The target is a BppU N-terminal domain-containing protein from Flavobacterium.

Target sequence: MGTNKTTLDTLYLVKNSSKKVEIEIAIGDTGQTSLLNMTLDETKIVENHAGNLEKMPILENNLLNGKKLKIVATVTDTSRETNVTYLNIKISGGFLTRTYPLYKMVSEEGDSADYYCQIEFYNPSEK

Starting nanobody binder: EVQLVESGGGLVQPGGSLRLSCAASGFTFSSSDIIGWVRRAPGKGEELVAYIYLSDGETDYADSVKGRFTISADISKNTAYLQMNSLRVEDTAVYYCAKIEYLGGTRDTHWGQGTLVTVSS

In silico complex, binder last:
């Protein structure tokens, strides 16, 4: 396992389309608890969610240009069976399906990781 | 001054190949950059063709070009490439290189001047 990666600050490319961009998040493993919050610009779209986030729509591609998605999550290791926490973000429906893996090594029961992610949606075809 | 310069366009028969280059001057490619190609066909809007994320090397393509076009980049030469194989008449367009910078929450896009590709029998 490599060095910890608990922050993300990147772009996700969108296109001129009414197709919806969707997000799916895998967070934590057996013996871990988690809490996740997600906002699009100033709007809370997921609040105090525990466990994996099943695939859900965000908005249509053509409505996302310039908007920022913020994801804040905490994963707590509640057993000694695991030595890593993770947050795996998958976004699809735009130009590319992208997966953003984040992780932190943990050594003791009760250790936690805080994850901070910001993704800006950008349509390069809109000059 | 920051410039992206495309080259490699020209006239080619259907089924032929061309390799476009996009060279940066006045700045360097960074691992946080996204480099790509957009095309504009006569009478049509702009279409995203291909992009490469320099952070992890991942690429994607428009459905219309998947399996025929390959994007690559050589960061040490500040150059990106679009290998276009099995060209079709509908690939005729002006091809523009784009470099998308994203740094500290600020986005900036640099465009080239375009290179014309004509596919005609």
């Amino acid at each position: 396992m490599g060095t910890n990666k608990t922050t993300l600050d990147t772009l996700y490319l969108v296109k001129n389309s009414s197709k919806k961009v969707e997000i799916e998040i895998a967070i934590g493993d057996t013996g871990q608890t988690s809490l996740l919050n997600m906002t699009l610009d100033e709007t809370k779209i997921v609040e105090n969610h525990a466990g994996n986030l099943e695939k859900m729509p965000i908005l249509e591609n053509n409505l996302l240009n310039g908007k920022k998605l913020k994801i804040v999550a905490t994963v707590t290791d509640t057993s000694r069976e695991t030595n890593v926490t993770y947050l795996n973000i998958k976004i699809s429906g735009g130009f590319l399906t992208r997966t953003y893996p984040l992780y932190k090594m943990v050594s003791e029961e009760g250790d936690s990781a805080d994850y901070y992610c910001q993704i800006e949606f950008y349509n390069p075809s809109e000059k | 001054e920051v410039q992206l310069v495309e080259s490699g366009g020209g006239l080619v028969q259907p089924g032929g190949s061309l390799r476009l280059s996009c060279a940066a001057s006045g700045f360097t490619f960074s691992s946080s950059d996204i480099i790509g190609w957009v095309r504009r066909a006569p009478g049509k809007g702009e279409e995203l063709v291909a992009y490469i994320y320099l952070s992890d090397g991942e690429t994607d393509y428009a459905d219309s070009v998947k399996g025929r076009f390959t994007i690559s980049a050589d960061i040490s030469k500040n150059t990106a490439y679009l290998q276009m194989n099995s060209l079709r008449v509908e690939d005729t367009a002006v091809y523009y290189c784009a470099k998308i910078e994203y740094l500290g929450g600020t986005r900036d896009t640099h465009w080239g001047q375009g290179t014309l590709v004509t596919v005609s029998s």

Every structure here, and every gain, loss or neutral effect, is a computational estimate rather than a measurement.

Does changing the binder's Y to Q at position 53 and G to N at position 104 impair binding, given that Y53 rests on target L13, L96 and R98, while G104 only grazes target D9? Yes, predicted binding is impaired. No reliable pose emerges to show which edit is responsible, and the starting design remains the current lead.

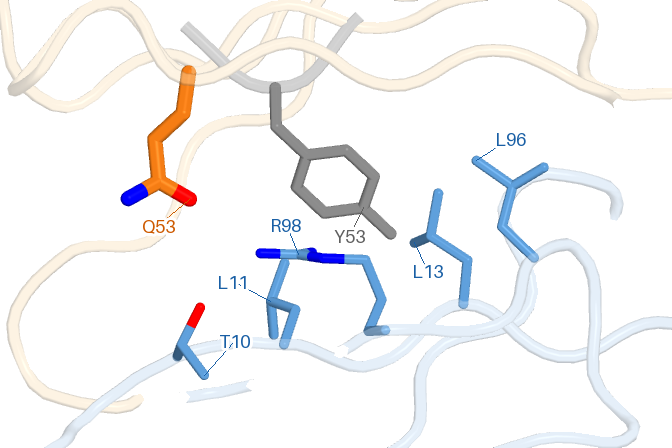
Y to Q at position 53 near target L13, L96 and R98, with the old side chain gray, the new one orange and target residues blue. The close-ups each come from a single predicted structure, whose polar contacts are dashed; the description keeps to bonds found in a majority of the models.

Binder Y51 touches target L13, F95 and P124, while binder Y102 hydrogen-bonds to target D9 and lies against T10 and L11. How would you rate Y to V at position 51 with Y to I at position 102? Highly beneficial, the prediction says, and this becomes the current lead. V51 gives up P124 and I102 gives up D9, but binder D60 gains a salt bridge, and Y61 a backbone hydrogen bond, to target K15. A smaller residue at 51 may let CDR2 settle closer, though this round cannot separate the edits.

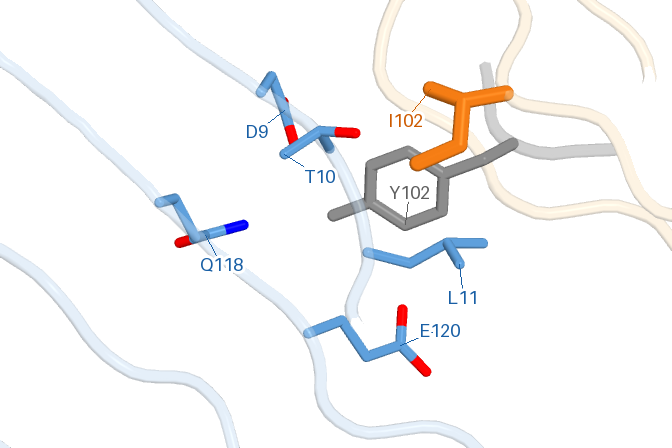
Y to I at position 102 beside target D9, T10 and L11.

Is I to V at position 100, where the binder meets target Y122 and P124, a gain or a loss? A large predicted loss, so the edit is dropped. Valine keeps Y122 but misses P124, and binder Y61 loses its bond to target K15. Isoleucine's extra carbon seems to fill an important space.

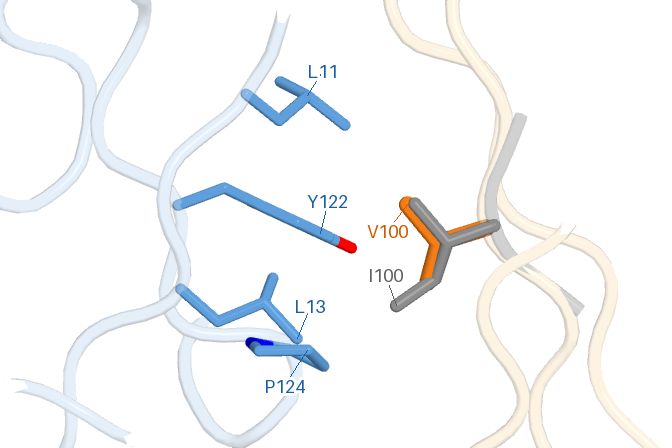
I to V at position 100 beside target Y122 and P124.

Binder V51 contacts target L13 and F95, while binder E58 and R107 form salt bridges with target R98 and E120, respectively. Does combining V to Y at position 51, E to S at position 58 and R to L at position 107 impair binding? Yes, predicted binding falls sharply, and the current lead stands. Tyrosine may crowd the interface, but there is no dependable pose to check.

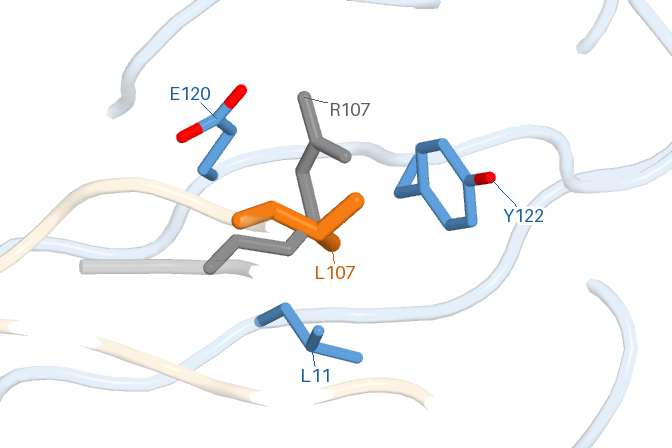
R to L at position 107 near target L11, E120 and Y122.

How would you rate E to A at position 58, where the binder's glutamate touches target L96 and pairs with R98? Beneficial, by prediction, and it joins the current lead. Alanine keeps L96 without the salt bridge, and binder L48 gains a backbone hydrogen bond to target N16. With binder D56 also available to R98, a second acid may be unnecessary.

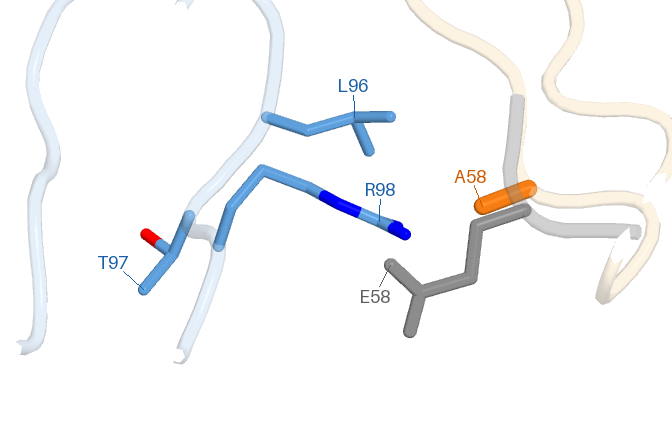
E to A at position 58 beside target L96, T97 and R98.

Is Y to F at position 53, the binder's ring against target L13, L96 and R98, a gain or a loss? Seemingly neither: the prediction is a wash, and tyrosine stays. Phenylalanine keeps all three contacts, suggesting that the hydroxyl adds little.

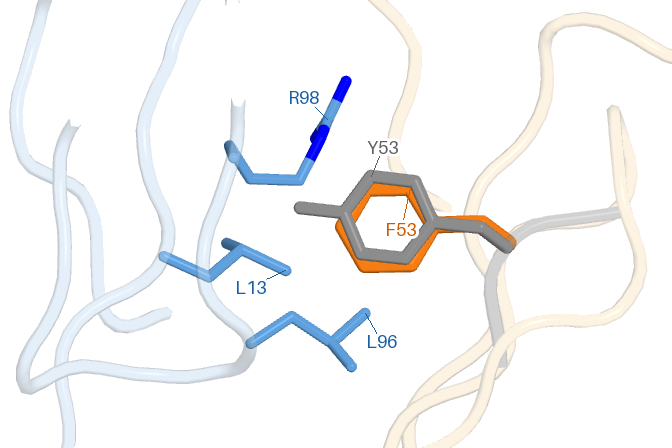
Y to F at position 53 beside target L13, L96 and R98.

Does I to E at position 34, where the binder's CDR1 rests on target L13, impair binding? Yes, severely in the prediction, and it is discarded. Glutamate touches target L11 instead, and the binder's framework loses contacts with target S125 and N16. Placing a charge among leucines is probably costly.

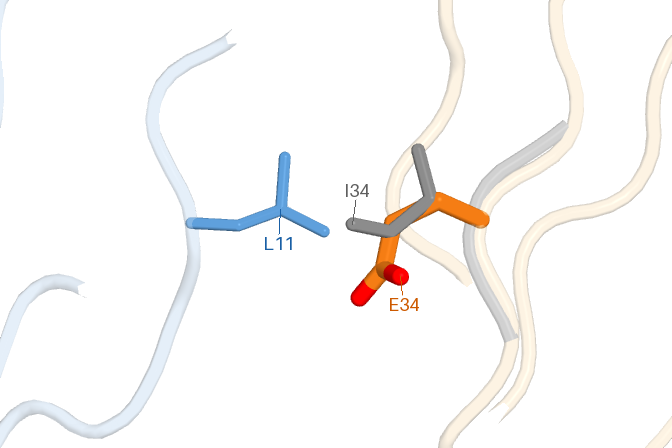
I to E at position 34 near target L11, with the old binder laid onto the new pose.

Binder D56 pairs with target R98, binder I102 touches target T10 and L11, and binder D108 has no lasting contact. How would you rate D to E at position 56, I to Y at position 102 and D to S at position 108? Beneficial, as computed, and all three enter the current lead. E56 keeps the salt bridge, Y102 regains its hydrogen bond to target D9, and S108 stays unengaged. The restored bond or the longer acid might help, but neither is tested alone.

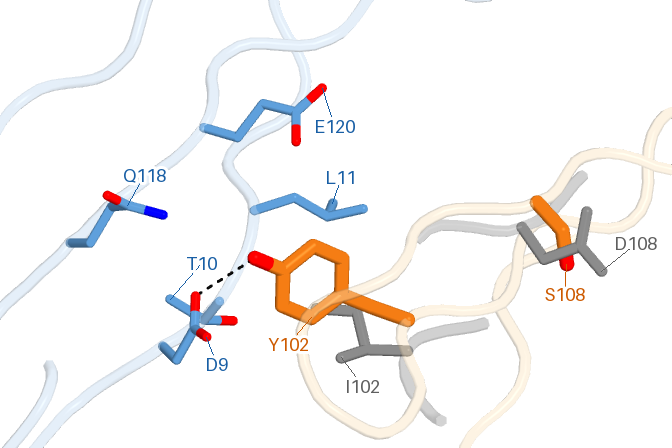
I to Y at position 102 and D to S at position 108, with target D9, T10 and L11.

Binder V51 sits on target L13 and F95. Binder R107 lies along target L11 and Y122 and pairs with E120, while binder T109 hydrogen-bonds to Y122. Is V to Y at position 51, with R to L at position 107 and T to V at position 109, a gain or a loss? A heavy predicted loss, so none is kept. L107 and V109 retain packing but lose the polar bonds. Y51 reaches target P124, and binder I34 leaves target L13. Crowding or the missing bonds could be responsible.

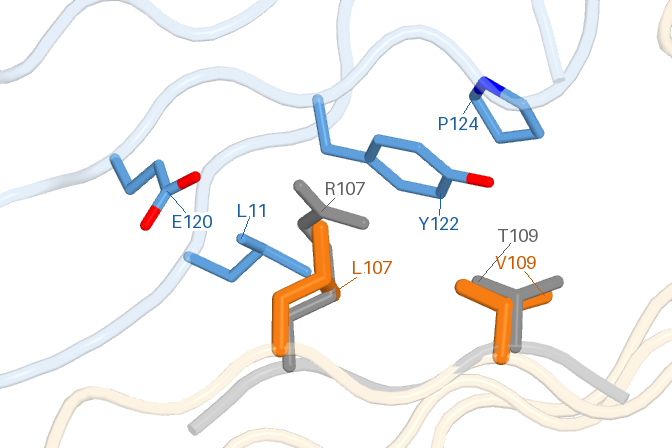
R to L at position 107 and T to V at position 109 beside target L11, E120 and Y122.

Binder Y53 covers target L13, L96 and R98, binder G105 brushes target D9, and binder T109 bonds to target Y122. Does combining Y to A at position 53, G to A at position 105 and T to G at position 109 impair binding? Yes, modelled binding is far weaker, and the current lead holds. A53 scarcely reaches L96, the other two make no stable contact, and the binder shifts. Stripping away so much side chain likely removes support for the pose.

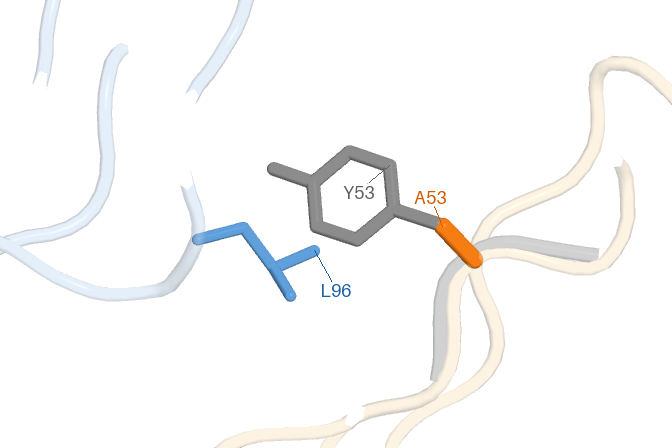
Y to A at position 53 near target L96, with the old binder laid onto the new pose.

How would you rate R to L at position 107 alone, replacing the binder's arginine against target L11, Y122 and E120? Neutral, by prediction, so arginine stays. Leucine still lies on L11 and Y122, suggesting that the E120 salt bridge is dispensable.

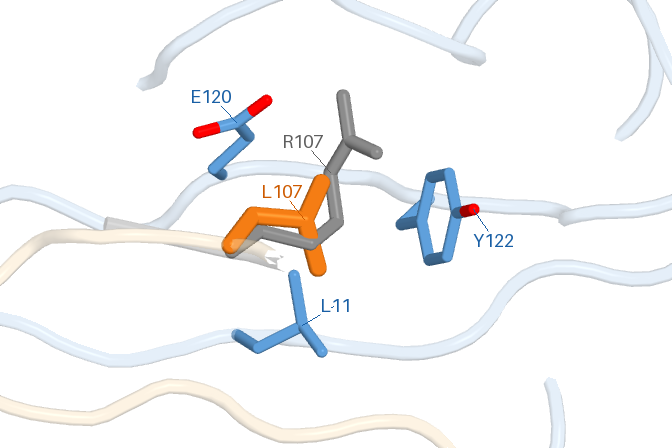
R to L at position 107 beside target L11, E120 and Y122.

Is T to V at position 109 alone, where the binder hydrogen-bonds to target Y122, a gain or a loss? A computed wash, so threonine stays. The similarly shaped valine rests against Y122 without the bond. These two neutral rounds point to Y51 as the likely problem when all three edits came together, although a combined effect remains possible.

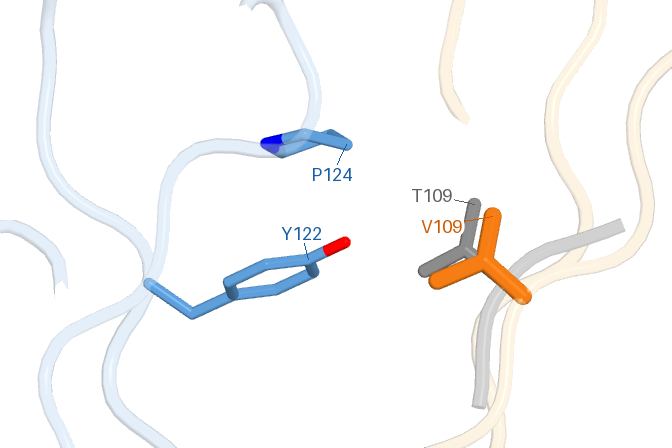
T to V at position 109 beside target Y122 and P124.

Binder Y53 meets target L13, L96 and R98, binder Y102 spans target D9 to L11, and binder T109 bonds to target Y122. Does combining Y to F at position 53, Y to L at position 102 and T to K at position 109 impair binding? Yes, predicted binding suffers greatly, and the edits are dropped. F53 keeps its contacts, L102 holds only L11, and K109 turns to the backbone of target P124. Since F53 was tolerated earlier, the other two edits are likelier causes.

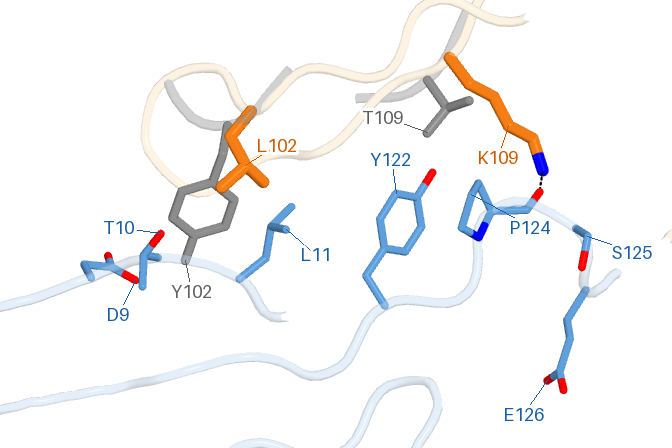
Y to L at position 102 and T to K at position 109, with target D9, L11, Y122 and P124.

Binder I100 touches target L13, Y122 and P124, while binder Y102 and R107 bond to target D9 and E120, respectively. How would you rate I to M at position 100, Y to K at position 102 and R to I at position 107? Neutral, as modelled, leaving the current lead unchanged. M100 keeps all three contacts, K102 forms salt bridges with D9 and E120, and I107 lies on target L11, E120 and Y122. Methionine seems long enough, and lysine plausibly suits this acidic patch.

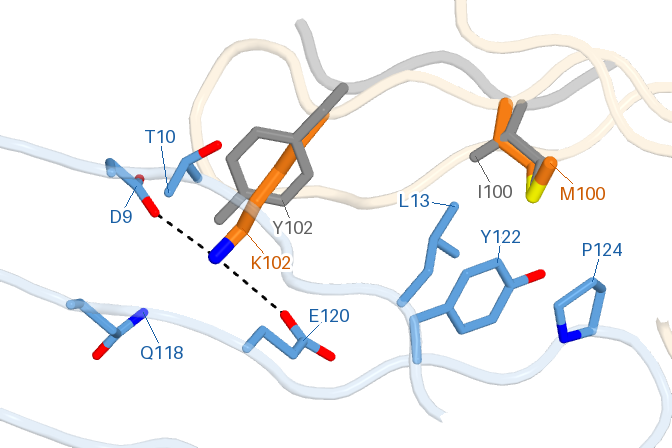
Y to K at position 102 and I to M at position 100, with target D9, E120, Y122 and P124.

In the current lead, binder Y53 still touches target L13, L96 and R98. Is Y to F at position 53 a gain or a loss in this setting? Neither, by prediction, and it is not adopted. The contacts persist, again suggesting that the hydroxyl is optional.

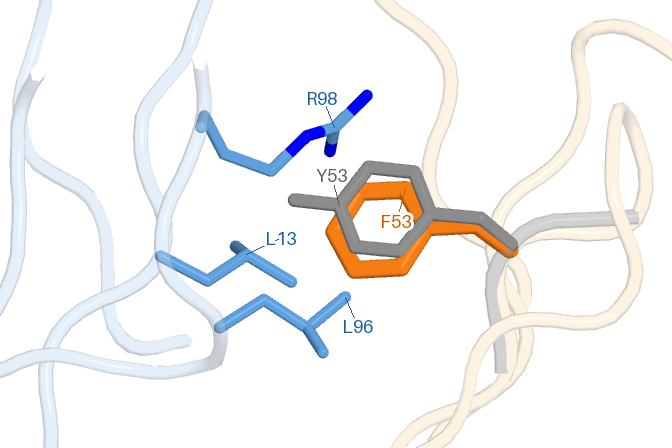
Y to F at position 53 with target L13, L96 and R98.

Does G to Y at position 105, where the binder just skims target D9, impair binding? No, predicted binding is left intact, though glycine is retained. Tyrosine adds a backbone hydrogen bond to D9 and rests against it and target Q118. These contacts bring no clear benefit, and they do not reveal why.

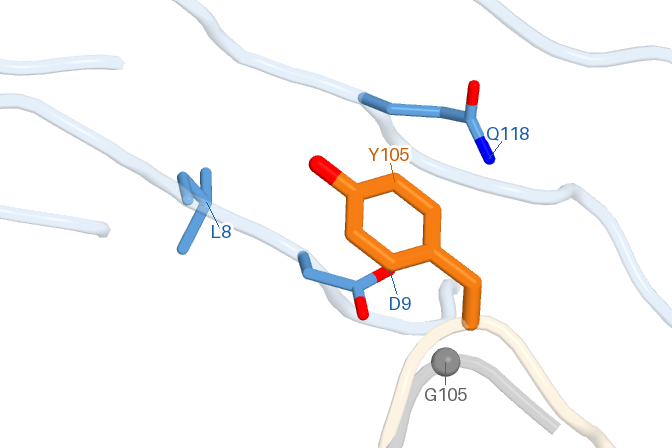
G to Y at position 105 beside target L8, D9 and Q118.

Binder Y53 lies across target L13, L96 and R98, and binder R107 across target L11, E120 and Y122. How would you rate Y to L at position 53 with R to S at position 107? Neutral, as computed, so the current lead remains. L53 keeps L96 and R98, while S107 touches Y122 and hydrogen-bonds to E120, perhaps replacing what the salt bridge offered.

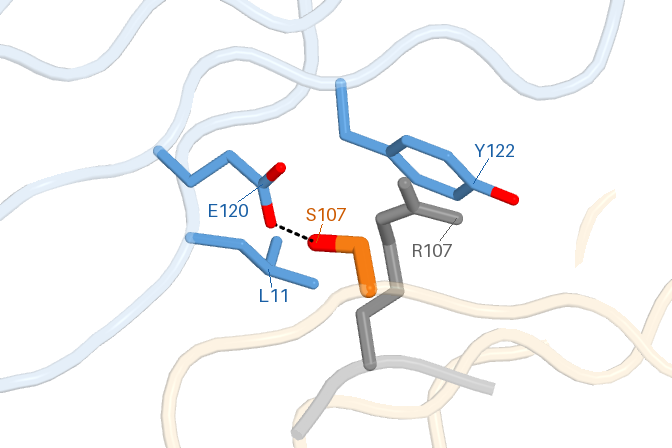
R to S at position 107 beside target L11, E120 and Y122.

The best design overall carries Y to V at position 51, D to E at position 56, E to A at position 58 and D to S at position 108, with tyrosine restored at 102. It is predicted to bind far better than the start, with a confidently modelled interface.

Final sequence: EVQLVESGGGLVQPGGSLRLSCAASGFTFSSSDIIGWVRRAPGKGEELVAVIYLSEGATDYADSVKGRFTISADISKNTAYLQMNSLRVEDTAVYYCAKIEYLGGTRSTHWGQGTLVTVSS

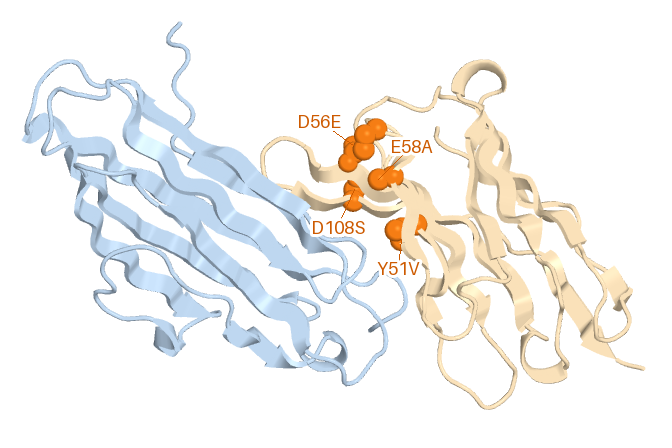
The final complex, with the target pale blue, the binder pale orange and side chains that differ from the start as orange spheres.

The predictions favor a binder that covers target L13, F95, L96, Y122 and P124 with well-fitted hydrophobic side chains. On the binder, that means isoleucine at 34, a compact valine at 51, an aromatic ring or leucine at 53, and isoleucine or perhaps methionine at 100, supported by framework L48 and W111. Around this patch, binder E56, D60 and Y102 supply polar partners for target R98, K15 and D9, respectively. Alanine is favored over glutamate at binder position 58, position 107 is permissive, and 109 accepts threonine or valine.

The predictions most clearly disfavor glutamate at 34 and valine at 100. Tyrosine at 51, alanine at 53, leucine at 102 and glycine or lysine at 109 also look worth avoiding, though that evidence comes from combined edits.